Student: The target is the NTF2-related export protein from Cyclorrhapha.

Target sequence: MALNPQYEDIGKGFVQQYYALFDNPVQRANVINFYSTTDSFMTFEGLQIQGAPKIMEKLSSLTFQKITRVITAVDSQPMFDGGVLINVLGRLQCDEDPPHAYSQIFVLKPMGGTFFCAHDIFRLNIHNSV

Starting minibinder: SKERYRVLMANIIITDKDGKRENVMFIFPVELDEENEEEAEEEFYEKVEEIVEELLKGFSPGAEVEIQYYDVEFERN

Predicted structure:
């Protein structure tokens, strides 16, 4: 496999569309269609989850309705299998809660000219130092 | 010297009567040149059609196909 020369545009486009769906309560459930039934992994605040059904179960368990998000950086790297590694930094506010810095990593795995989100690691940057 | 980025996306979801399901995303970056944008859009839809035909080879006849299209534009700050 060869490196994908369009990795930067692919990464930015994916992130923008993922959050466009996720941050819209009506469309949030559609993010499930980015994941594989069996081959996607999510680590959500340290919780290990495998497969789109369980990932959707986790995302549906989140009780917030409104999300306000500011993305501060999106970094993408090409992978030797043709995939795209994506690192997102930003801030998000759920409903009336205090806003928090966060990071999220996505890995898009290539599949016959298409992709699926094979890895998703989400962390709020919450520390006792403030 | 591009001022904006455009990505066309298709989430392709195929389900048959036996409950077999496959979903993939096609992500197609588009160069923002007026002469090439319409050609790029045509190429995008042609490739989606090819992908669907290839995927359907793994499914029973009568499988349902759902395609969710997205058109994402963003500008450099």
């Amino acid at each position: 496999m060869a490196l994908n020369p369009q990795y930067e545009d692919i990464g930015k486009g994916f992130v923008q569309q993922y959050y466009a769906l996720f941050d819209n309560p009506v469309q949030r459930a559609n993010v499930i269609n980015f994941y594989s039934t069996t081959d996607s992994f999510m680590t959500f605040e340290g919780l290990q989850i495998q497969g789109a059904p369980k990932i959707m179960e986790k995302l549906s368990s989140l009780t917030f309705q409104k999300i306000t998000r500011v993305i501060t950086a999106v970094d993408s790297q090409p992978m030797f299998d043709g995939g795209v590694l994506i690192n997102v930094l930003g801030r998000l506010q759920c409903d009336e809660d205090p806003p928090h810095a966060y990071s999220q990593i996505f890995v898009l795995k290539p599949m016959g000219g298409t992709f699926f989100c094979a890895h998703d690691i989400f962390r709020l940057n919450i520390h006792n130092s403030v | 010297s591009k001022e904006r980025y455009r990505v066309l996306m298709a989430n392709i979801i195929i389900t048959d009567k036996d409950g077999k399901r496959e979903n993939v995303m096609f992500i197609f970056p588009v160069e923002l040149d007026e002469e090439n944008e319409e050609e790029a859009e045509e190429e995008f839809y042609e490739k989606v059609e090819e992908i669907v035909e290839e995927l359907l080879k793994g499914f029973s006849p009568g499988a349902e196909v759902e395609i969710q299209y997205y058109d994402v534009e963003f500008e450099r700050n």

None of these binders has been made or assayed, so every structure and binding effect here is a prediction.

What does E22L/V24G/M25I do, or in arrow form, E22->L/V24->G/M25->I?

Tutor: This mutant is expected to be a stronger binder. All three positions lie on the binder's second strand. L22 rests against target M111, which the glutamate only grazed, and a nonpolar side chain plausibly suits that methionine better. G24 gives up most of the valine's contact with target M111 and T114. I25 reaches fewer residues than the methionine but keeps target F34 and F115, including the backbone hydrogen bond to F115. No single mutation can take the credit, and all three enter the parent sequence.

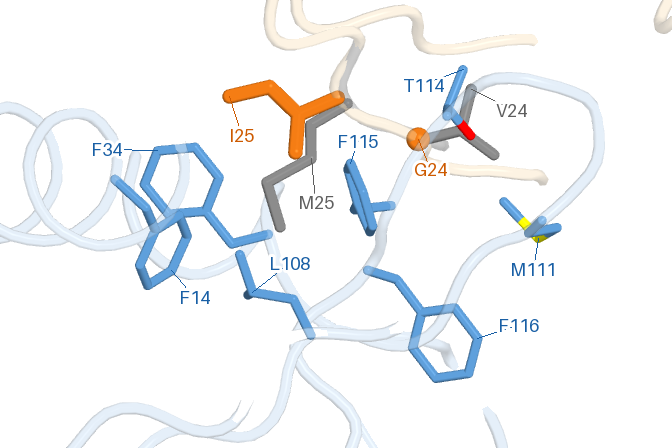
M25->I and V24->G are shown with old side chains in gray, new ones in orange, and target residues, including F34, M111, T114 and F115, in blue. In every panel, a dashed line is a polar contact in that particular model; a bond that most other predictions lack is treated as absent in the text.

Student: What about N23->Y, on the same strand?

Tutor: The predicted effect is strongly negative. Binder N23 hydrogen-bonds to target N33, including its backbone. Tyrosine lies against target I32 and N33 without those bonds, and binder N11 loses its hold on target N33 and F34. The site seems to suit a small polar group better than a bulky ring, so N23 stays.

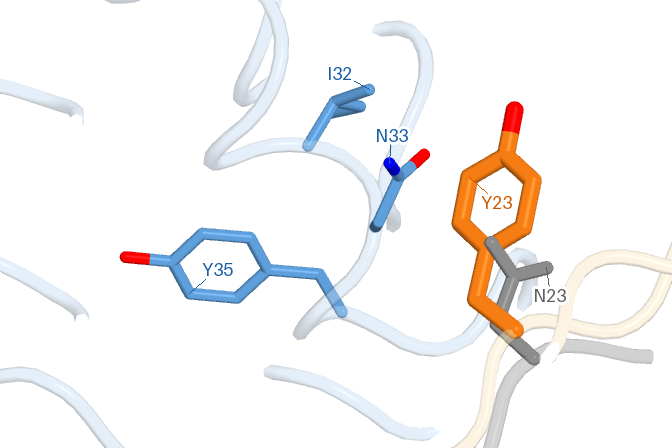
N23->Y appears beside target I32, N33 and Y35.

Student: How does N11->A fare on the first strand?

Tutor: The modelled interaction gets stronger. The asparagine touched target N33 and F34 and hydrogen-bonded to the N33 backbone, whereas alanine hardly reaches F34. Binder Y70, however, now meets F34. Perhaps the smaller residue lets the two rings settle together, outweighing the lost bond. A11 joins the parent sequence.

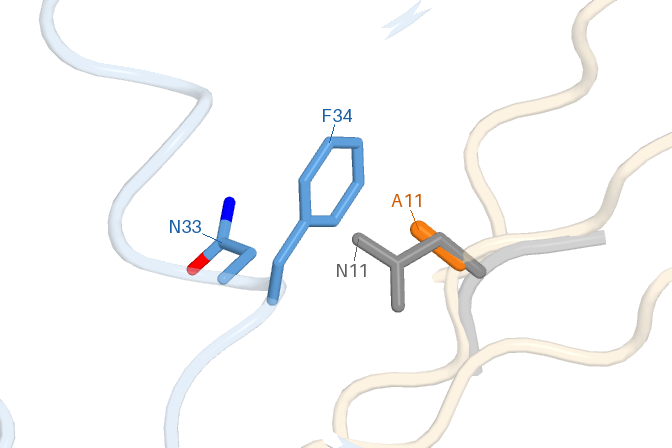
N11->A is drawn with target N33 and F34.

Student: And R21->S/N23->L?

Tutor: That pair is predicted to be highly deleterious and is dropped. Serine loses the arginine's hydrogen bond to target N33 and only skims target T37. Leucine touches target N33, F34 and Y35, but its side chain cannot make the bond that binder N23 now offers the Y35 backbone. Either polar loss could be responsible.

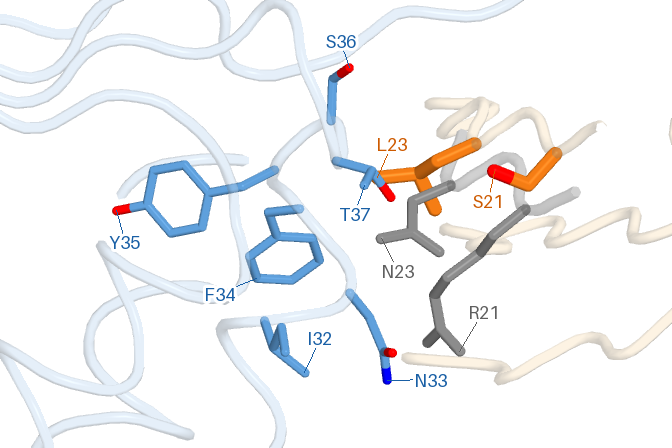
R21->S/N23->L is shown along target residues I32 to T37.

Student: What happens with F74->Y on the third strand?

Tutor: It is predicted to be neutral. Both rings lean on target K12, and tyrosine trades contact with target G13 for Q16. The added hydroxyl brings no evident advantage, so the parent sequence keeps F74.

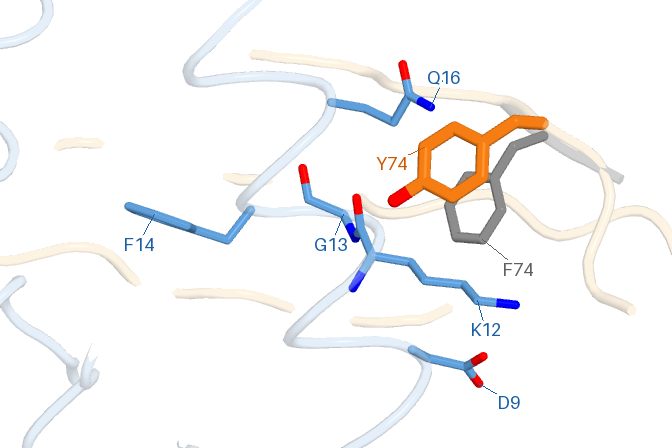
F74->Y sits near target K12, G13 and Q16.

Student: What comes of M9->A/F26->I?

Tutor: This mutant is expected to be a weaker binder. A9 still touches target Q17, and I26 sits more snugly against target T114 than the phenylalanine did. Elsewhere, binder R21 loses its bond to target N33, binder Y5 leaves target D9, and binder I27 exchanges target F115 for G13. The sheet may be seated less well, through either mutation. Neither is kept.

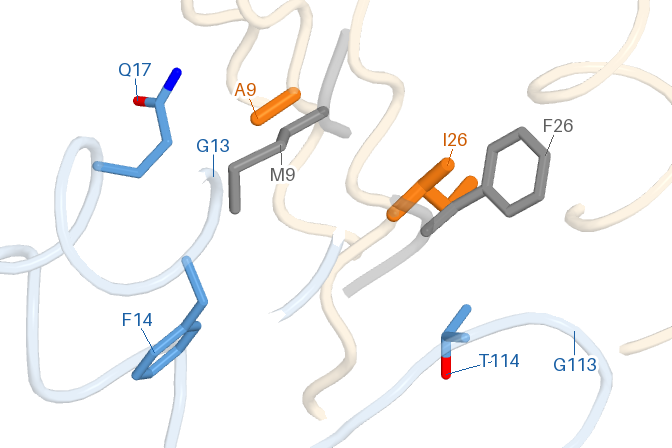
M9->A/F26->I is pictured with target G13, F14, Q17, G113 and T114.

Student: How about L22->F/I25->Y?

Tutor: The modelled interaction gets much weaker. F22 retains target M111 and adds T114. Y25 keeps the backbone bond to target F115, but its side chain leaves target F14 and F115 to lie by N33 and F34. Binder R21 and N23 lose contacts with target N33, and binder Y70 loses F34. Tyrosine may be crowding its neighbours, though F22 could contribute too. Both are discarded.

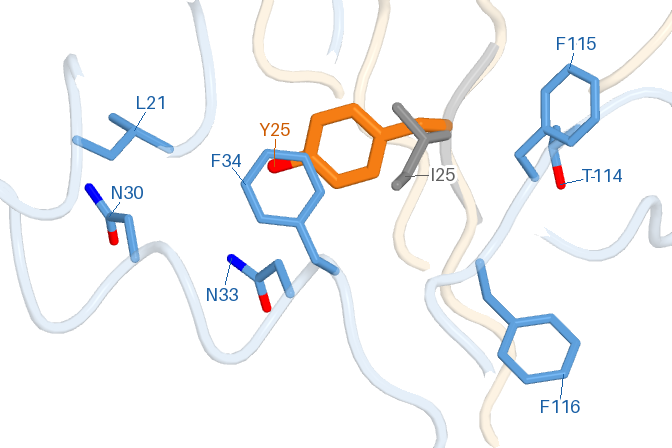
I25->Y is shown among target residues including N33, F34 and F115.

Student: What does R21->Y do on its own?

Tutor: Its predicted effect is strongly negative. The arginine hydrogen-bonds to target N33, but the mutant cannot be placed on the target with confidence, so there are no reliable new contacts to interpret. R21 remains.

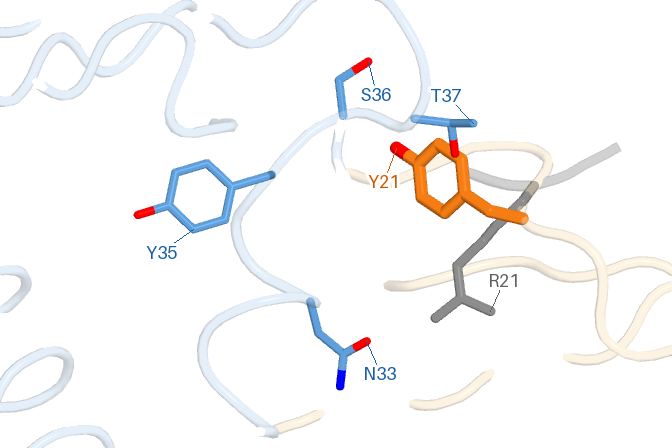
R21->Y is laid onto the parent's pose, beside target N33, Y35, S36 and T37.

Student: And N23->M/I51->L?

Tutor: A far weaker binder is expected, so the parent sequence stands. L51, on the binder's helix, makes fuller contact with target G113 and T114. M23 still touches target N33 but lacks the bond to the Y35 backbone, and binder F74 loses target G13. Tyrosine, leucine and methionine at position 23 all forfeit a hydrogen bond to the target's backbone, which suggests a shared cause, although only tyrosine is seen alone.

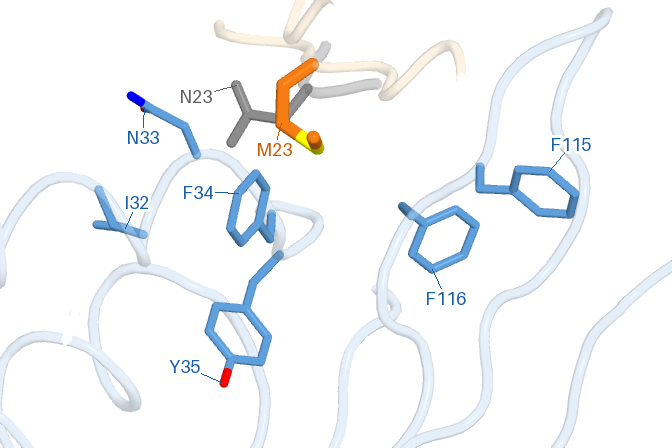
N23->M appears with target residues including N33, F34 and Y35.

Student: What is the effect of I25->R?

Tutor: It is predicted to be severely deleterious. Isoleucine nestles among target F14, F34 and F115, an aromatic patch with no acidic partner for a charge. Arginine lies by target M111 and T114 instead, and the backbone bond to F115 disappears. Binder G24 now pairs with the backbone of target N33 and Y35, while binder R21, L22 and N23 lose their usual contacts. The strand apparently shifts to avoid burying the charge. I25 is retained.

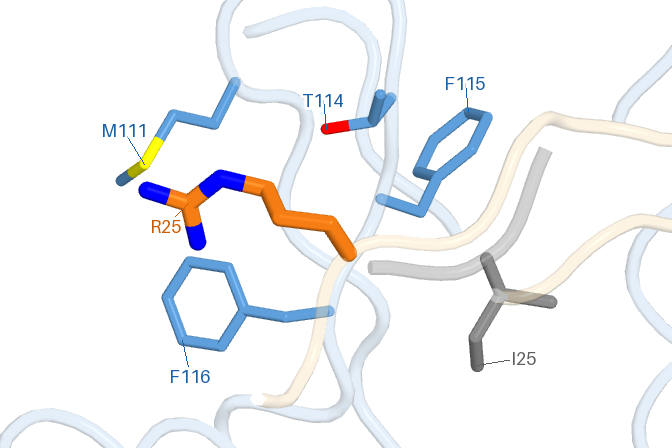
I25->R is shown near target M111, T114, F115 and F116, with the old binder laid onto the new pose.

Student: Where does M9->F/I13->L/P29->Q come out?

Tutor: The modelled interaction gets far weaker. In the parent sequence, M9 meets target Q17, I13 meets target N33, and P29 covers target Q6, D9 and I10. The mutant has no trustworthy bound arrangement, so the damage cannot be traced to one mutation. None carries forward.

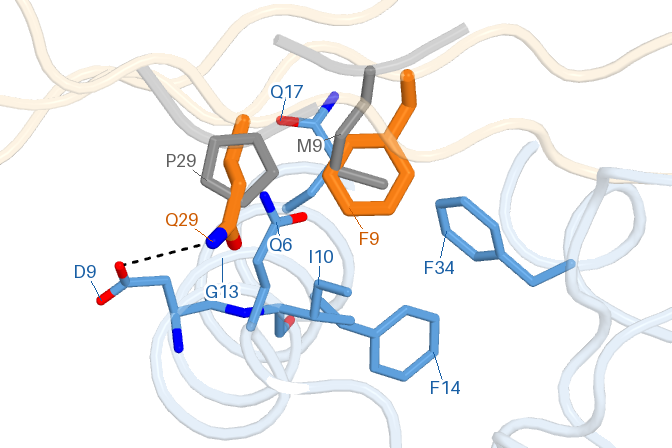
P29->Q and M9->F are drawn with target residues including Q6, D9, I10 and Q17.

Student: What about D71->Y?

Tutor: Predicted binding is essentially unchanged. The aspartate, on the third strand, has no consistent target partner, and tyrosine only brushes target Q17. Binder Y70 loses contact with target F34 at no evident cost. The parent sequence keeps D71.

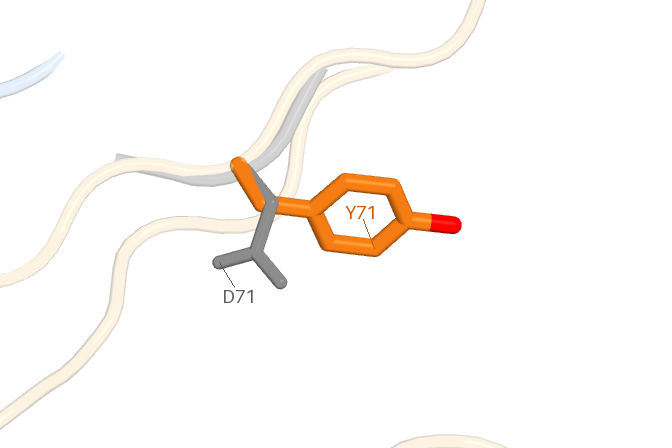
D71->Y is shown with no target residue close enough to draw.

Student: How does L22->I/F26->Q/P29->I compare?

Tutor: The predicted effect is markedly negative, and all three are set aside. I22 still meets target M111, and Q26, like the phenylalanine, scarcely reaches target G113 and T114. I29 keeps target D9 but loses the proline's contacts with Q6 and I10, while binder M9 gains target F34. Losing the proline's fit or rigidity may matter, but its share cannot be separated from the others.

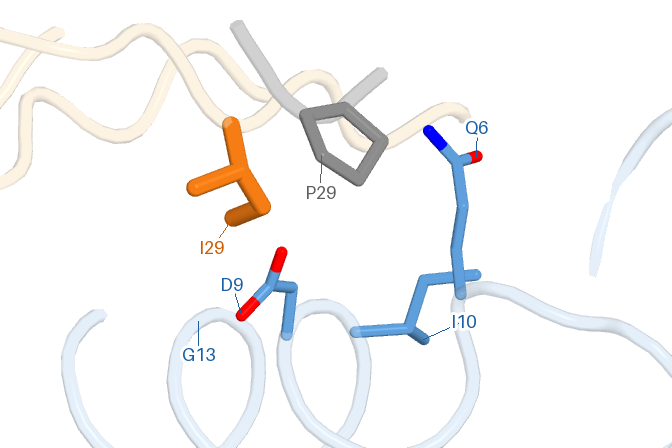
P29->I faces target Q6, D9, I10 and G13.

Student: And F26->W alone?

Tutor: This mutant is expected to be a much weaker binder. Either ring makes only glancing contact with target G113 and T114, so the contacts do not explain the result. The larger ring might disturb the binder's own fold, but that is conjecture. F26 stays.

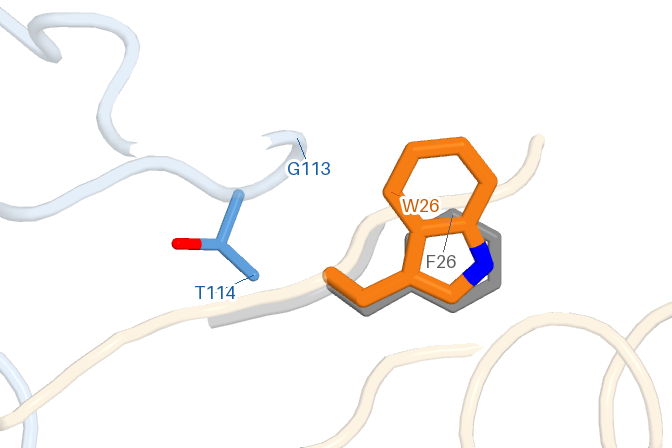
F26->W is pictured next to target G113 and T114.

Student: What does Y70->W do?

Tutor: It is predicted to be neutral. Tryptophan covers the same target residues as tyrosine, Q17, L21 and F34, and binder N23 gains a hydrogen bond to the backbone of target I32. This surface seems to accept either aromatic ring, and the parent sequence keeps Y70.

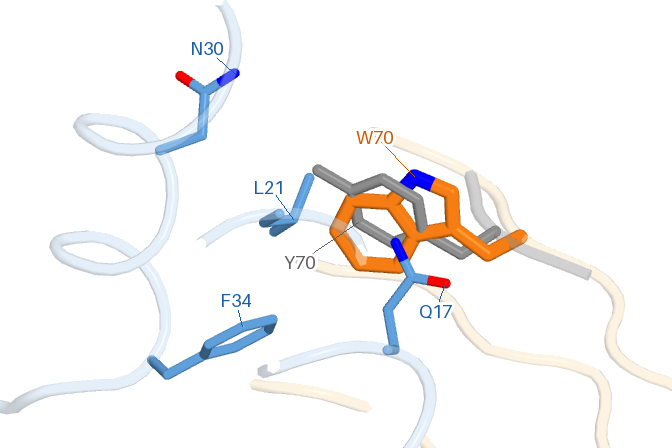
Y70->W appears with target Q17, L21, N30 and F34.

Student: And Y70->P at the same position?

Tutor: The modelled interaction gets weaker, so proline is not adopted. It holds target Q17 but loses L21 and F34, and binder F74 leaves target G13. A new bond from the backbone of binder V7 to Q17 and a contact between binder M9 and F34 do not compensate. Proline is probably too small to cover this patch, and its missing backbone NH generally suits strands poorly.

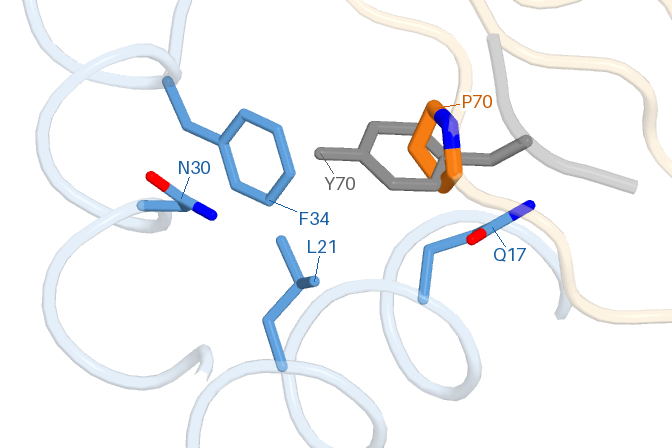
Y70->P is drawn beside target Q17, L21, N30 and F34.

Student: What happens with R21->K/R76->F?

Tutor: The net predicted effect is neutral. Lysine loses the hydrogen bond to target N33, remaining loosely near N33 and T37. F76 swaps a salt bridge with target D9 for contact with target K12, I71 and V74. The mutations might offset each other, or each might matter little. The parent sequence keeps both arginines.

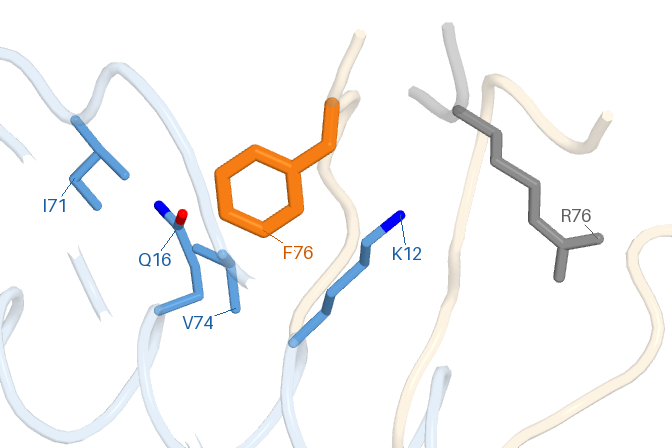
R76->F is shown by target K12, Q16, I71 and V74, with the old binder laid onto the new pose.

Student: What about Y5->R/D18->N?

Tutor: The pair is predicted to be beneficial. On the first strand, R5 preserves the tyrosine's contact with target D9 and adds a salt bridge to it, while binder R76 gains contact with target E8. Binder position 18, in a loop, has no lasting target contact before or after. Charge pairing with this acidic patch is a plausible explanation, although D18->N also makes the binder less negative and may contribute. Both enter the parent sequence.

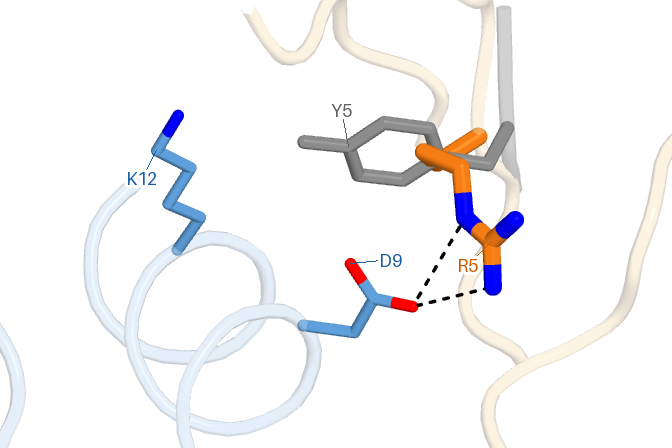
Y5->R is shown with target D9 and K12.

Student: Which design is best overall?

Tutor: It carries Y5->R/N11->A/D18->N/E22->L/V24->G/M25->I. It is expected to be a much stronger binder than the starting design, and its interface is predicted with confidence.

Final sequence: SKERRRVLMAAIIITDKNGKRLNGIFIFPVELDEENEEEAEEEFYEKVEEIVEELLKGFSPGAEVEIQYYDVEFERN

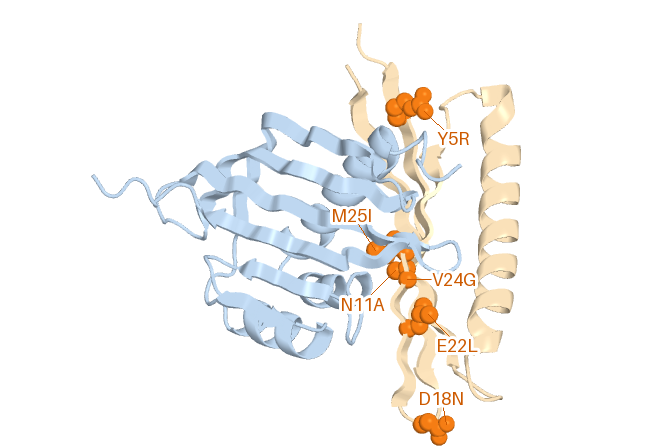
The whole final complex has the target in pale blue, the binder in pale orange, and side chains that differ from the start as orange spheres.

Student: So what does this target want from a binder?

Tutor: The predictions favor a sheet whose second strand pairs with the backbone of target F115. At binder position 25 they favor an aliphatic side chain such as isoleucine, set among target F14, F34 and F115. Nonpolar neighbours extend that surface, with binder L22 on target M111, I27 on target I10 and F115, and P29 on target Q6, D9 and I10. Aromatic rings suit binder position 70, over target Q17, L21 and F34, and position 74, beside target K12.

Around target N33 and Y35, they favor hydrogen bonding from binder N23 and R21, with a small alanine at position 11; binder Q68 also bonds to N33. Arginines at binder positions 5 and 76 complement target E8 and D9, though neither is assessed alone.

The predictions argue against arginine at binder position 25, tyrosine at 21 or 23, tryptophan at 26 and proline at 70. Less certainly, since the evidence comes from combined mutations, they also disfavor tyrosine at 25, nonpolar replacements for N23, and giving up M9 or P29.